# Antibody Fv designs against a bacterial phosphotyrosine protein phosphatase I domain

The target was a bacterial protein containing a phosphotyrosine protein phosphatase I domain. The site combined acid-rich helical surfaces with a neighbouring loop bearing aromatic side chains.

Target sequence: MRFLFVCTGNTCRSPIAERLARRLYPEHEWQSAGVMPLYELQPLSARVITEAGGSAEGFSGQDVHDLDLSQFDHVILIGETARNHSGPLPEGVGQHIWYIFDPYNAIGTDEERLEIYREAREEILSHLEELASELGLEKASAG

Starting Fv: VH: EVKLLESGPGLVAPSESLSITCTISGFSVSKHKMSWIRQPPGKGLEWLGVIGLLGTTTFNSLFKSRLSITRDNSKSQVFLEMDSLQTDDTAMYYCAKLVSQQAIDYWGQGTSVTVSS VL: EIVMTQSPKFMSTSIGDRVNITCKATQNVENYVTWYQQKPGQSPQALIFLASNRATGVPARFTGSGSGTDFTLTINNVKSEDLADYFCLQNYSLTLTFGSGTKLEIK

Co-folded model of the target and the binder:
Amino acid sequence: MRFLFVCTGNTCRSPIAERLARRLYPEHEWQSAGVMPLYELQPLSARVITEAGGSAEGFSGQDVHDLDLSQFDHVILIGETARNHSGPLPEGVGQHIWYIFDPYNAIGTDEERLEIYREAREEILSHLEELASELGLEKASAG
Amino acid sequence: EVKLLESGPGLVAPSESLSITCTISGFSVSKHKMSWIRQPPGKGLEWLGVIGLLGTTTFNSLFKSRLSITRDNSKSQVFLEMDSLQTDDTAMYYCAKLVSQQAIDYWGQGTSVTVSS
Amino acid sequence: EIVMTQSPKFMSTSIGDRVNITCKATQNVENYVTWYQQKPGQSPQALIFLASNRATGVPARFTGSGSGTDFTLTINNVKSEDLADYFCLQNYSLTLTFGSGTKLEIK
């Protein structure tokens, strides 16, 4: 199946979801986009991806409005801004909505902000596990 | 069926410490943020703090210096500790399950704590 | 800190009436406002999530509206079981704040 994660900037929540979903469920296709995209992956996003065994290599932000959404089996909207600015999904596309605090907005030292990114990653992983169970997706072998 | 059960000391002397245990059933506690709230008699709700999935805490600034919140996922328990209690810390203390970016969807029954000599 | 200014503090109403309770936030919280009902001697219970989405089992006479900074809980056709305190909560930020509460009495 083909999946799209959409958040506001495509620099924190949706890239983390994309890259960890690729690691955990490699038999499927996972992309991400933003409704108001930024070009570059945030460094703390890349760090929490790599801490969890994902790859941040080659990530580039994209605008959801440049995509043909009918190519996806499921679209996951992360946050209210993504839901409100993505427009209606094509018929036959599964819609899911996840509400996760945007770690881009974390305030504090780099170490304090990193902890908020790690919490967001774990919320993403929890939601991803629920989605995978609902859809019958099998995790990659631990081999 | 979601259940949140607070267990605390009931009566605490001034300047002493408070410890309350929240025991959880009906959901996987490891997948949710948890929070503590209190309500002084006849008054409104005061948020105390939240603990994330990895144990990261955020506290109400008014209480931050006196609070500790911890979790033990293997026992399905969350803990509140508060130091240096005074009579105005008398309240009903609730634990709560968070959803949808820190909204509370389930509250415990609460445990009454009275601070008196 | 985001402050939630709730009004009125007290309201006395009759069965069948329409009641509006308001919360105003000191900054834009989008739609991240939750409304709670606390009946006498009970823990609070969720009524409305995300400003307008009724929690499971909540009667349709409870409606929520607003976005940004101004939010309203409306109770249509008030019933005797609606005797309670009502609270708003902003859950936009990592630090949560409640409104001061509204006590609803039935004449």

All structures were modelled, so every effect on binding is a prediction, not a measurement. H: and L: mark the antibody's heavy and light chains, and unprefixed residues belong to the target. Numbering is sequential along each chain. Each design was made from, and compared with, the current lead, initially the starting Fv.

## H:Leu53Ile/L:Tyr32Trp

H:Leu53, in CDR-H2, lay against Glu122 and Glu123, its backbone hydrogen-bonded to Glu119. L:Tyr32, in CDR-L1, touched Tyr99 and Glu80 and bonded to the latter's backbone.

The design ranked far worse and gave no reliable pose. Altered branching or a larger ring without the hydroxyl may have spoiled the fit, but neither substitution could be blamed individually.

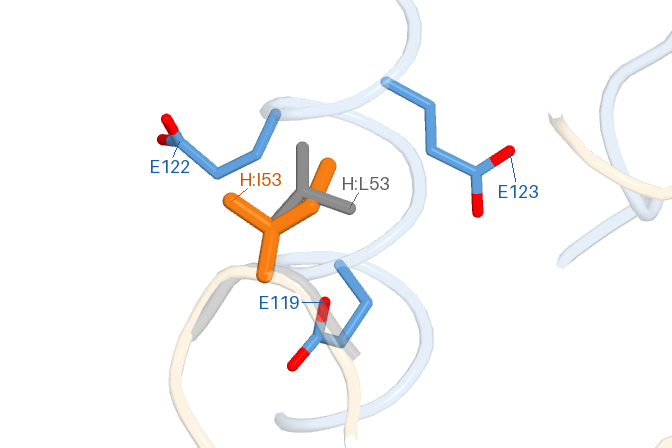
H:Leu53Ile beside Glu119, Glu122 and Glu123, with the old side chain gray, the new one orange and target residues blue. Each close-up shows one of several predicted models, with close polar atoms joined by dashes; some don't hold up in repeat predictions, and the text doesn't count them.

## H:Gln101Asp

H:Gln101, in CDR-H3, rested on Tyr99 and Phe101. With aspartate, computed binding went down.

The shorter side chain kept Tyr99 but lost Phe101, while H:Ser100 gained a hydrogen bond to His127. Reduced reach and a negative charge near an acidic surface were plausible causes.

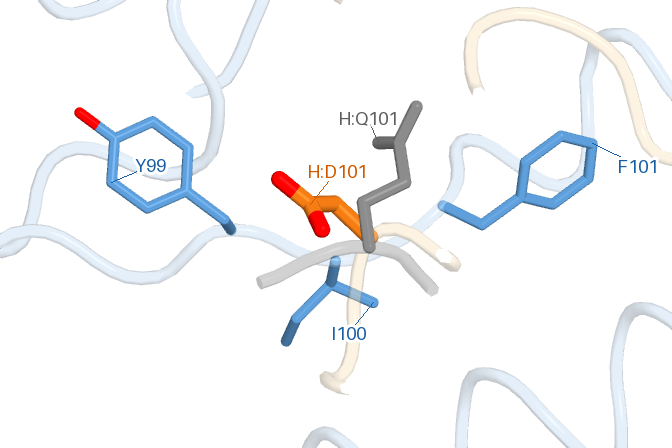
H:Gln101Asp with Tyr99, Ile100 and Phe101.

## L:Leu94Pro

L:Leu94, in CDR-L3, leaned on both Phe101 and Ile116. Proline was expected to hurt badly.

It reached only Phe101, and Glu80 lost its hydrogen bond with L:Asn31 and its packing with L:Tyr32. The compact ring probably covered less of the hydrophobic patch and may have reshaped the loop.

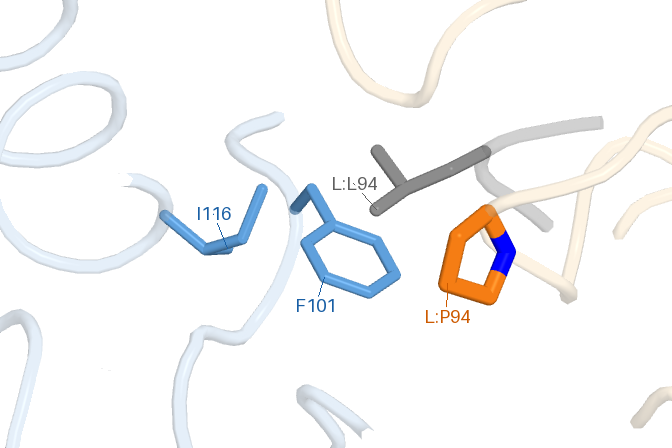
L:Leu94Pro with Phe101 and Ile116.

## H:Gln102Val

H:Gln102, in CDR-H3, had no consistent contact with the target. The valine design ranked better and became the current lead.

H:Val102 settled against Tyr99 as H:Gln101 eased away from it, and H:Ser100 gained a hydrogen bond to Glu123. A small nonpolar group likely suited the aromatic ring better than a flexible amide.

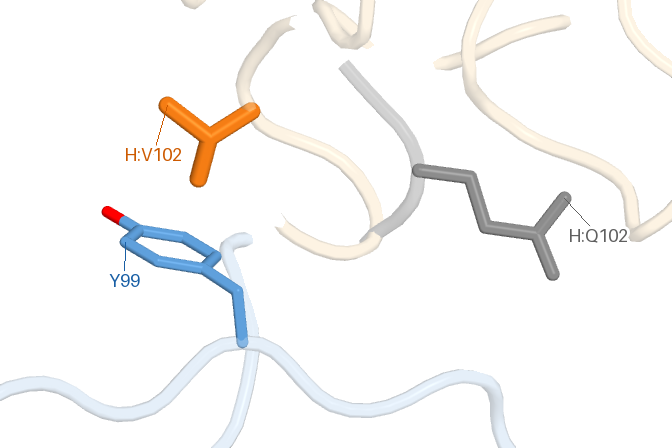
H:Gln102Val near Tyr99, with the old binder superimposed on the new pose.

## H:Thr56Ser

H:Thr56, in CDR-H2, packed against Glu119 and hydrogen-bonded to it through both backbone and side chain. Computed binding fell sharply with serine.

The packing and backbone bond survived, but the side-chain bond did not. Serine also has a hydroxyl, so threonine's methyl group may have held that hydroxyl in position.

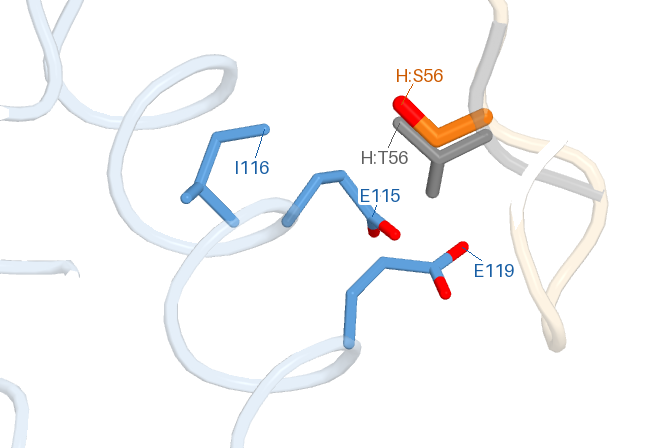
H:Thr56Ser with Glu115, Ile116 and Glu119.

## H:Thr58Phe/L:Tyr92Phe

H:Thr58, in CDR-H2, made no lasting contact, and L:Tyr92, in CDR-L3, only grazed Phe101. Together the substitutions were expected to help, and both entered the current lead.

H:Phe58 reached Ile116, while L:Phe92 remained marginal. Burying more hydrophobic surface was a plausible explanation, though neither substitution was tested alone.

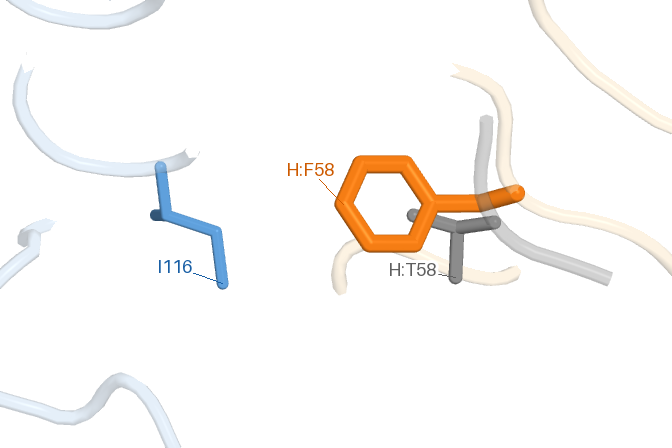
H:Thr58Phe beside Ile116.

## H:Leu54Ala/H:Gln101Glu

H:Leu54, in CDR-H2, lay across Arg118, Glu119 and Glu122, with a backbone bond to Glu119. H:Gln101 by now only brushed Tyr99, Ile100 and Phe101. This pair ranked much worse.

Alanine kept only the backbone bond. H:Glu101 and H:Ser100 met Tyr99, displacing H:Val102, and the bond from H:Ser100 to Glu123 disappeared. Lost helix packing, added negative charge or both could have been responsible.

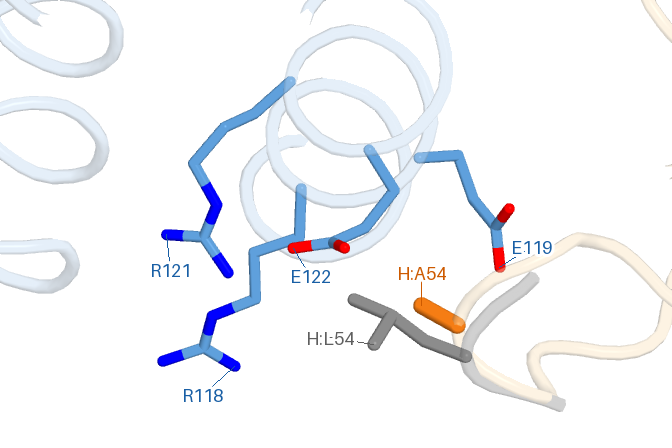
H:Leu54Ala with Arg118, Glu119, Arg121 and Glu122.

## H:Leu53Trp/H:Gln101Glu

H:Leu53 still sat against Glu122 and Glu123, and H:Gln101 skimmed the aromatic loop. Computed binding dropped steeply.

No dependable pose emerged, leaving no contacts to interpret. Extra bulk against the helix and another acidic group were both possible causes.

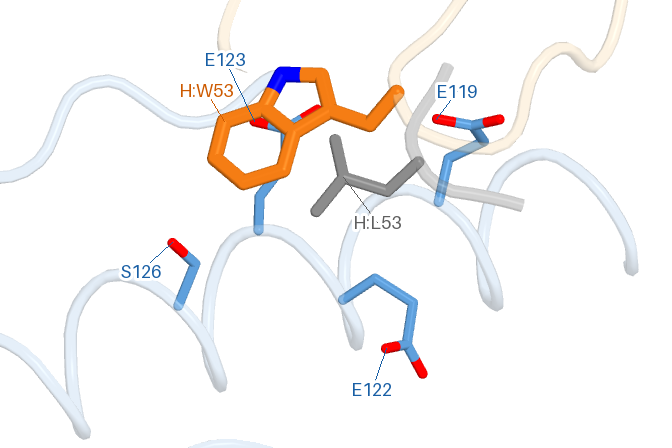
H:Leu53Trp with Glu119, Glu122, Glu123 and Ser126.

## H:Ser100Arg/L:Leu94Tyr

H:Ser100, in CDR-H3, hydrogen-bonded to Glu123, while L:Leu94 spanned Phe101 and Ile116. The combination was expected to hurt severely.

Arginine traded Glu123 for contacts with Tyr99, Ser126 and His127 and a salt bridge to Glu130. Tyrosine kept leucine's partners, and H:Gln101 gained bonds to the aromatic loop, but H:Gly55 lost its backbone bond to Glu119. The larger side chains may have shifted the antibody, although the contacts did not clearly explain so large a loss.

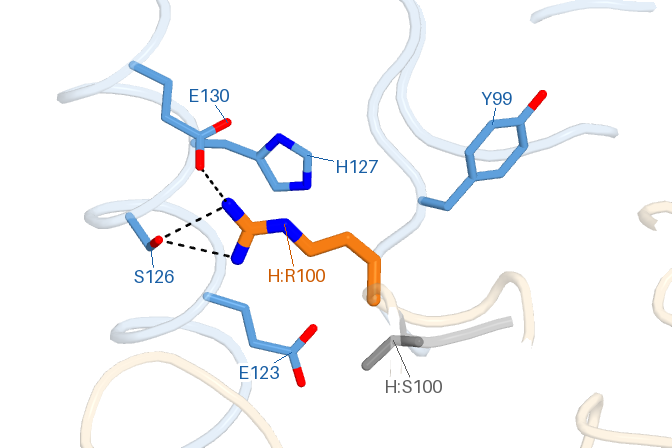
H:Ser100Arg with Tyr99, Glu123, Ser126, His127 and Glu130.

## L:Leu94Val

The contacts of L:Leu94 with Phe101 and Ile116 were unchanged in the current lead. Valine ranked worse.

Like proline, it touched Phe101 but missed Ile116. The H:Gly55 bond to Glu119 and the L:Tyr32 contact with Tyr99 also went. Hydrophobicity apparently was not enough without leucine's length.

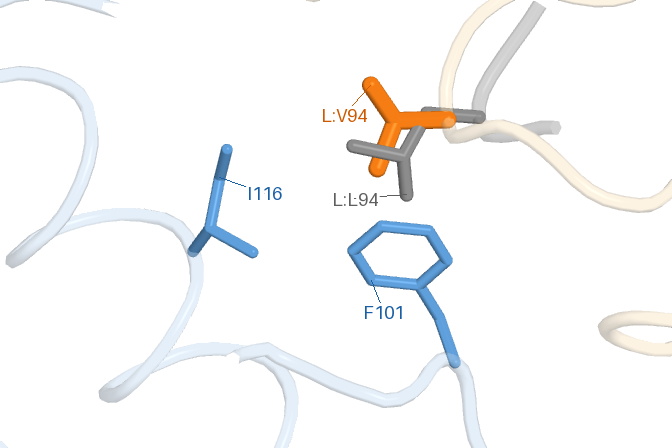
L:Leu94Val with Phe101 and Ile116.

## H:Lys33Trp/L:Thr95Lys

H:Lys33, in CDR-H1, lay against Glu123 and formed a salt bridge with it. L:Thr95, in CDR-L3, had no stable target contact. Computed binding declined.

Tryptophan packed against Glu119 and hydrogen-bonded to Glu123, while H:Leu98 and H:Ser100 reached Phe101. L:Lys95 found no steady partner. Losing the charge pair was the likeliest cause, though the light-chain substitution may have contributed.

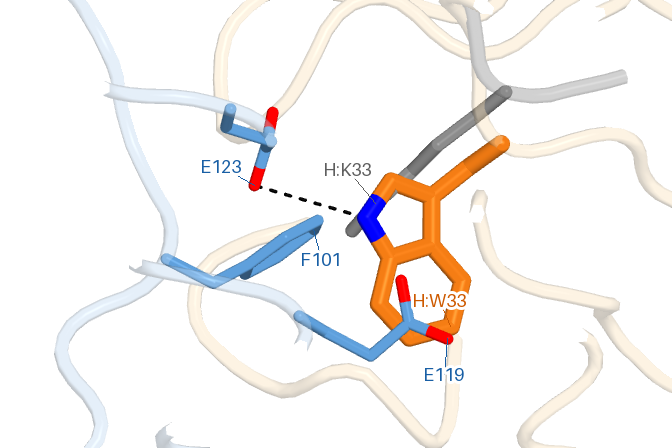
H:Lys33Trp with Phe101, Glu119 and Glu123.

## L:Ser93Glu

L:Ser93, in CDR-L3, made only glancing contact with Phe101. The glutamate design ranked about the same and was not carried forward.

Its contact was equally faint, suggesting that this peripheral position could tolerate a charge.

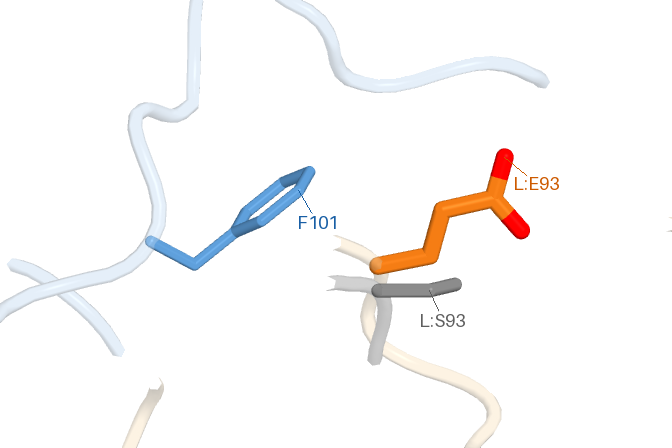
L:Ser93Glu near Phe101.

## H:Thr56Ser/L:Ser93Ile

In the current lead, H:Thr56 hydrogen-bonded to Glu115 as well as Glu119, and L:Ser93 grazed Phe101. These substitutions were expected to hurt.

Serine kept only its packing against Glu119, and isoleucine merely brushed Phe101 and Asn105. H:Lys33 gained a salt bridge to Glu119, but H:Lys31 lost one to Glu129, and the H:Gly55 bond vanished. As with serine alone, weakened hydrogen bonding from CDR-H2 was the probable cost.

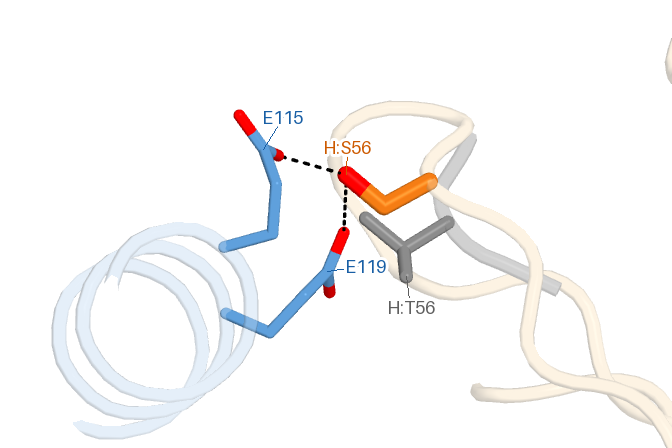
H:Thr56Ser with Glu115 and Glu119.

## H:Leu53Trp

H:Leu53 rested on Glu122 and Glu123, with its backbone bonded to Glu119. Tryptophan alone ranked far worse.

It kept those contacts and spread onto Glu119 and Ser126, and L:Glu30 gained a hydrogen bond to Thr81. However, H:Gly55 lost its bond to Glu119. The bulky ring may have disturbed the seating of CDR-H2 despite touching more of the helix.

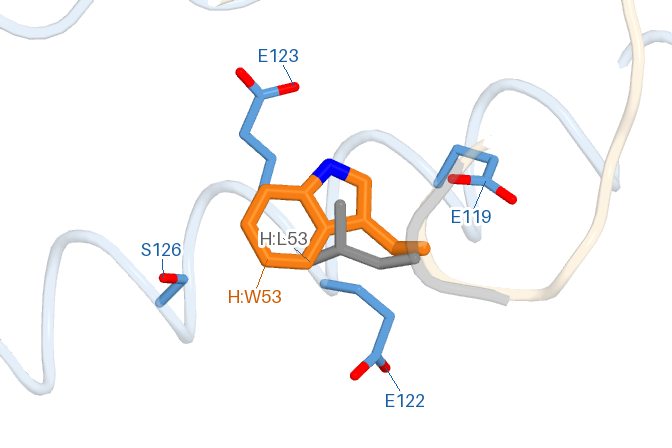
H:Leu53Trp with Glu119, Glu122, Glu123 and Ser126.

## L:Ser93Thr/L:Leu94Val

L:Ser93 sat at the fringe of Phe101, while L:Leu94 bridged Phe101 and Ile116. Computed binding went down by a wide margin.

Threonine stayed peripheral. Valine again missed Ile116, with the same losses at H:Gly55 and L:Tyr32. The contacts did not explain why the drop exceeded that for valine alone.

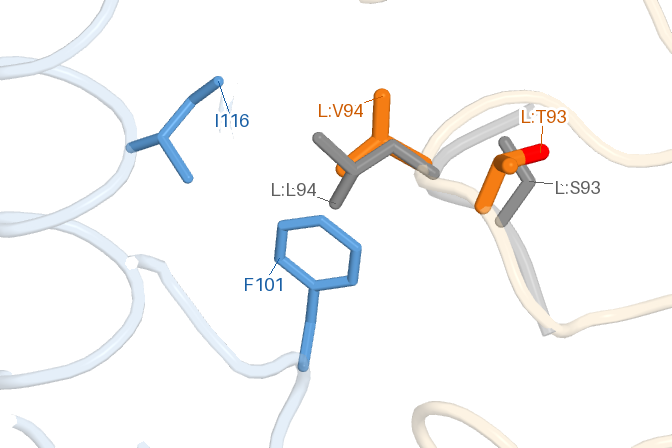
L:Ser93Thr/L:Leu94Val with Phe101 and Ile116.

## The final design

The best design carried H:Thr58Phe/H:Gln102Val/L:Tyr92Phe. It ranked far better than the starting Fv, and its interface was predicted with confidence.

Final Fv: VH: EVKLLESGPGLVAPSESLSITCTISGFSVSKHKMSWIRQPPGKGLEWLGVIGLLGTTFFNSLFKSRLSITRDNSKSQVFLEMDSLQTDDTAMYYCAKLVSQVAIDYWGQGTSVTVSS VL: EIVMTQSPKFMSTSIGDRVNITCKATQNVENYVTWYQQKPGQSPQALIFLASNRATGVPARFTGSGSGTDFTLTINNVKSEDLADYFCLQNFSLTLTFGSGTKLEIK

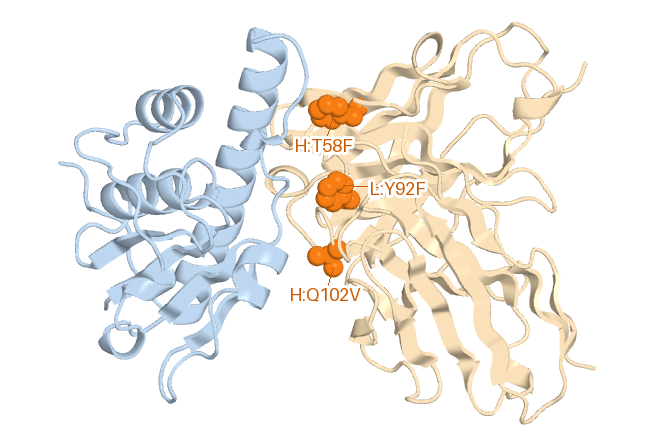
The final complex, with the target pale blue, the binder pale orange and side chains differing from the start as orange spheres.

## What the target wanted from a binder

The predictions favored a closely fitted CDR-H2 against the acidic helix: leucines at H:53 and H:54, threonine at H:56, and backbone bonds to Glu119, including that of H:Gly55. Nearby, H:Lys33 and H:Lys31 supplied positive charge for Glu123 and Glu129, and the small H:Ser100 bonded to Glu123.

On the hydrophobic surface, they favored valine at H:102 against Tyr99 and leucine at L:94, long enough to reach both Phe101 and Ile116. H:Phe58 added packing on Ile116, though it arrived together with L:Phe92. L:Asn31, L:Tyr32 and L:Leu50 covered Glu80 and Tyr99.

The predictions argued against tryptophan at H:53, serine at H:56, shorter side chains at L:94 and aspartate at H:101. Designs with alanine at H:54, glutamate at H:101, arginine at H:100 or tryptophan at H:33 also ranked worse, but only paired substitutions were tested. Extra contacts tended not to help when the hold on Glu119 loosened.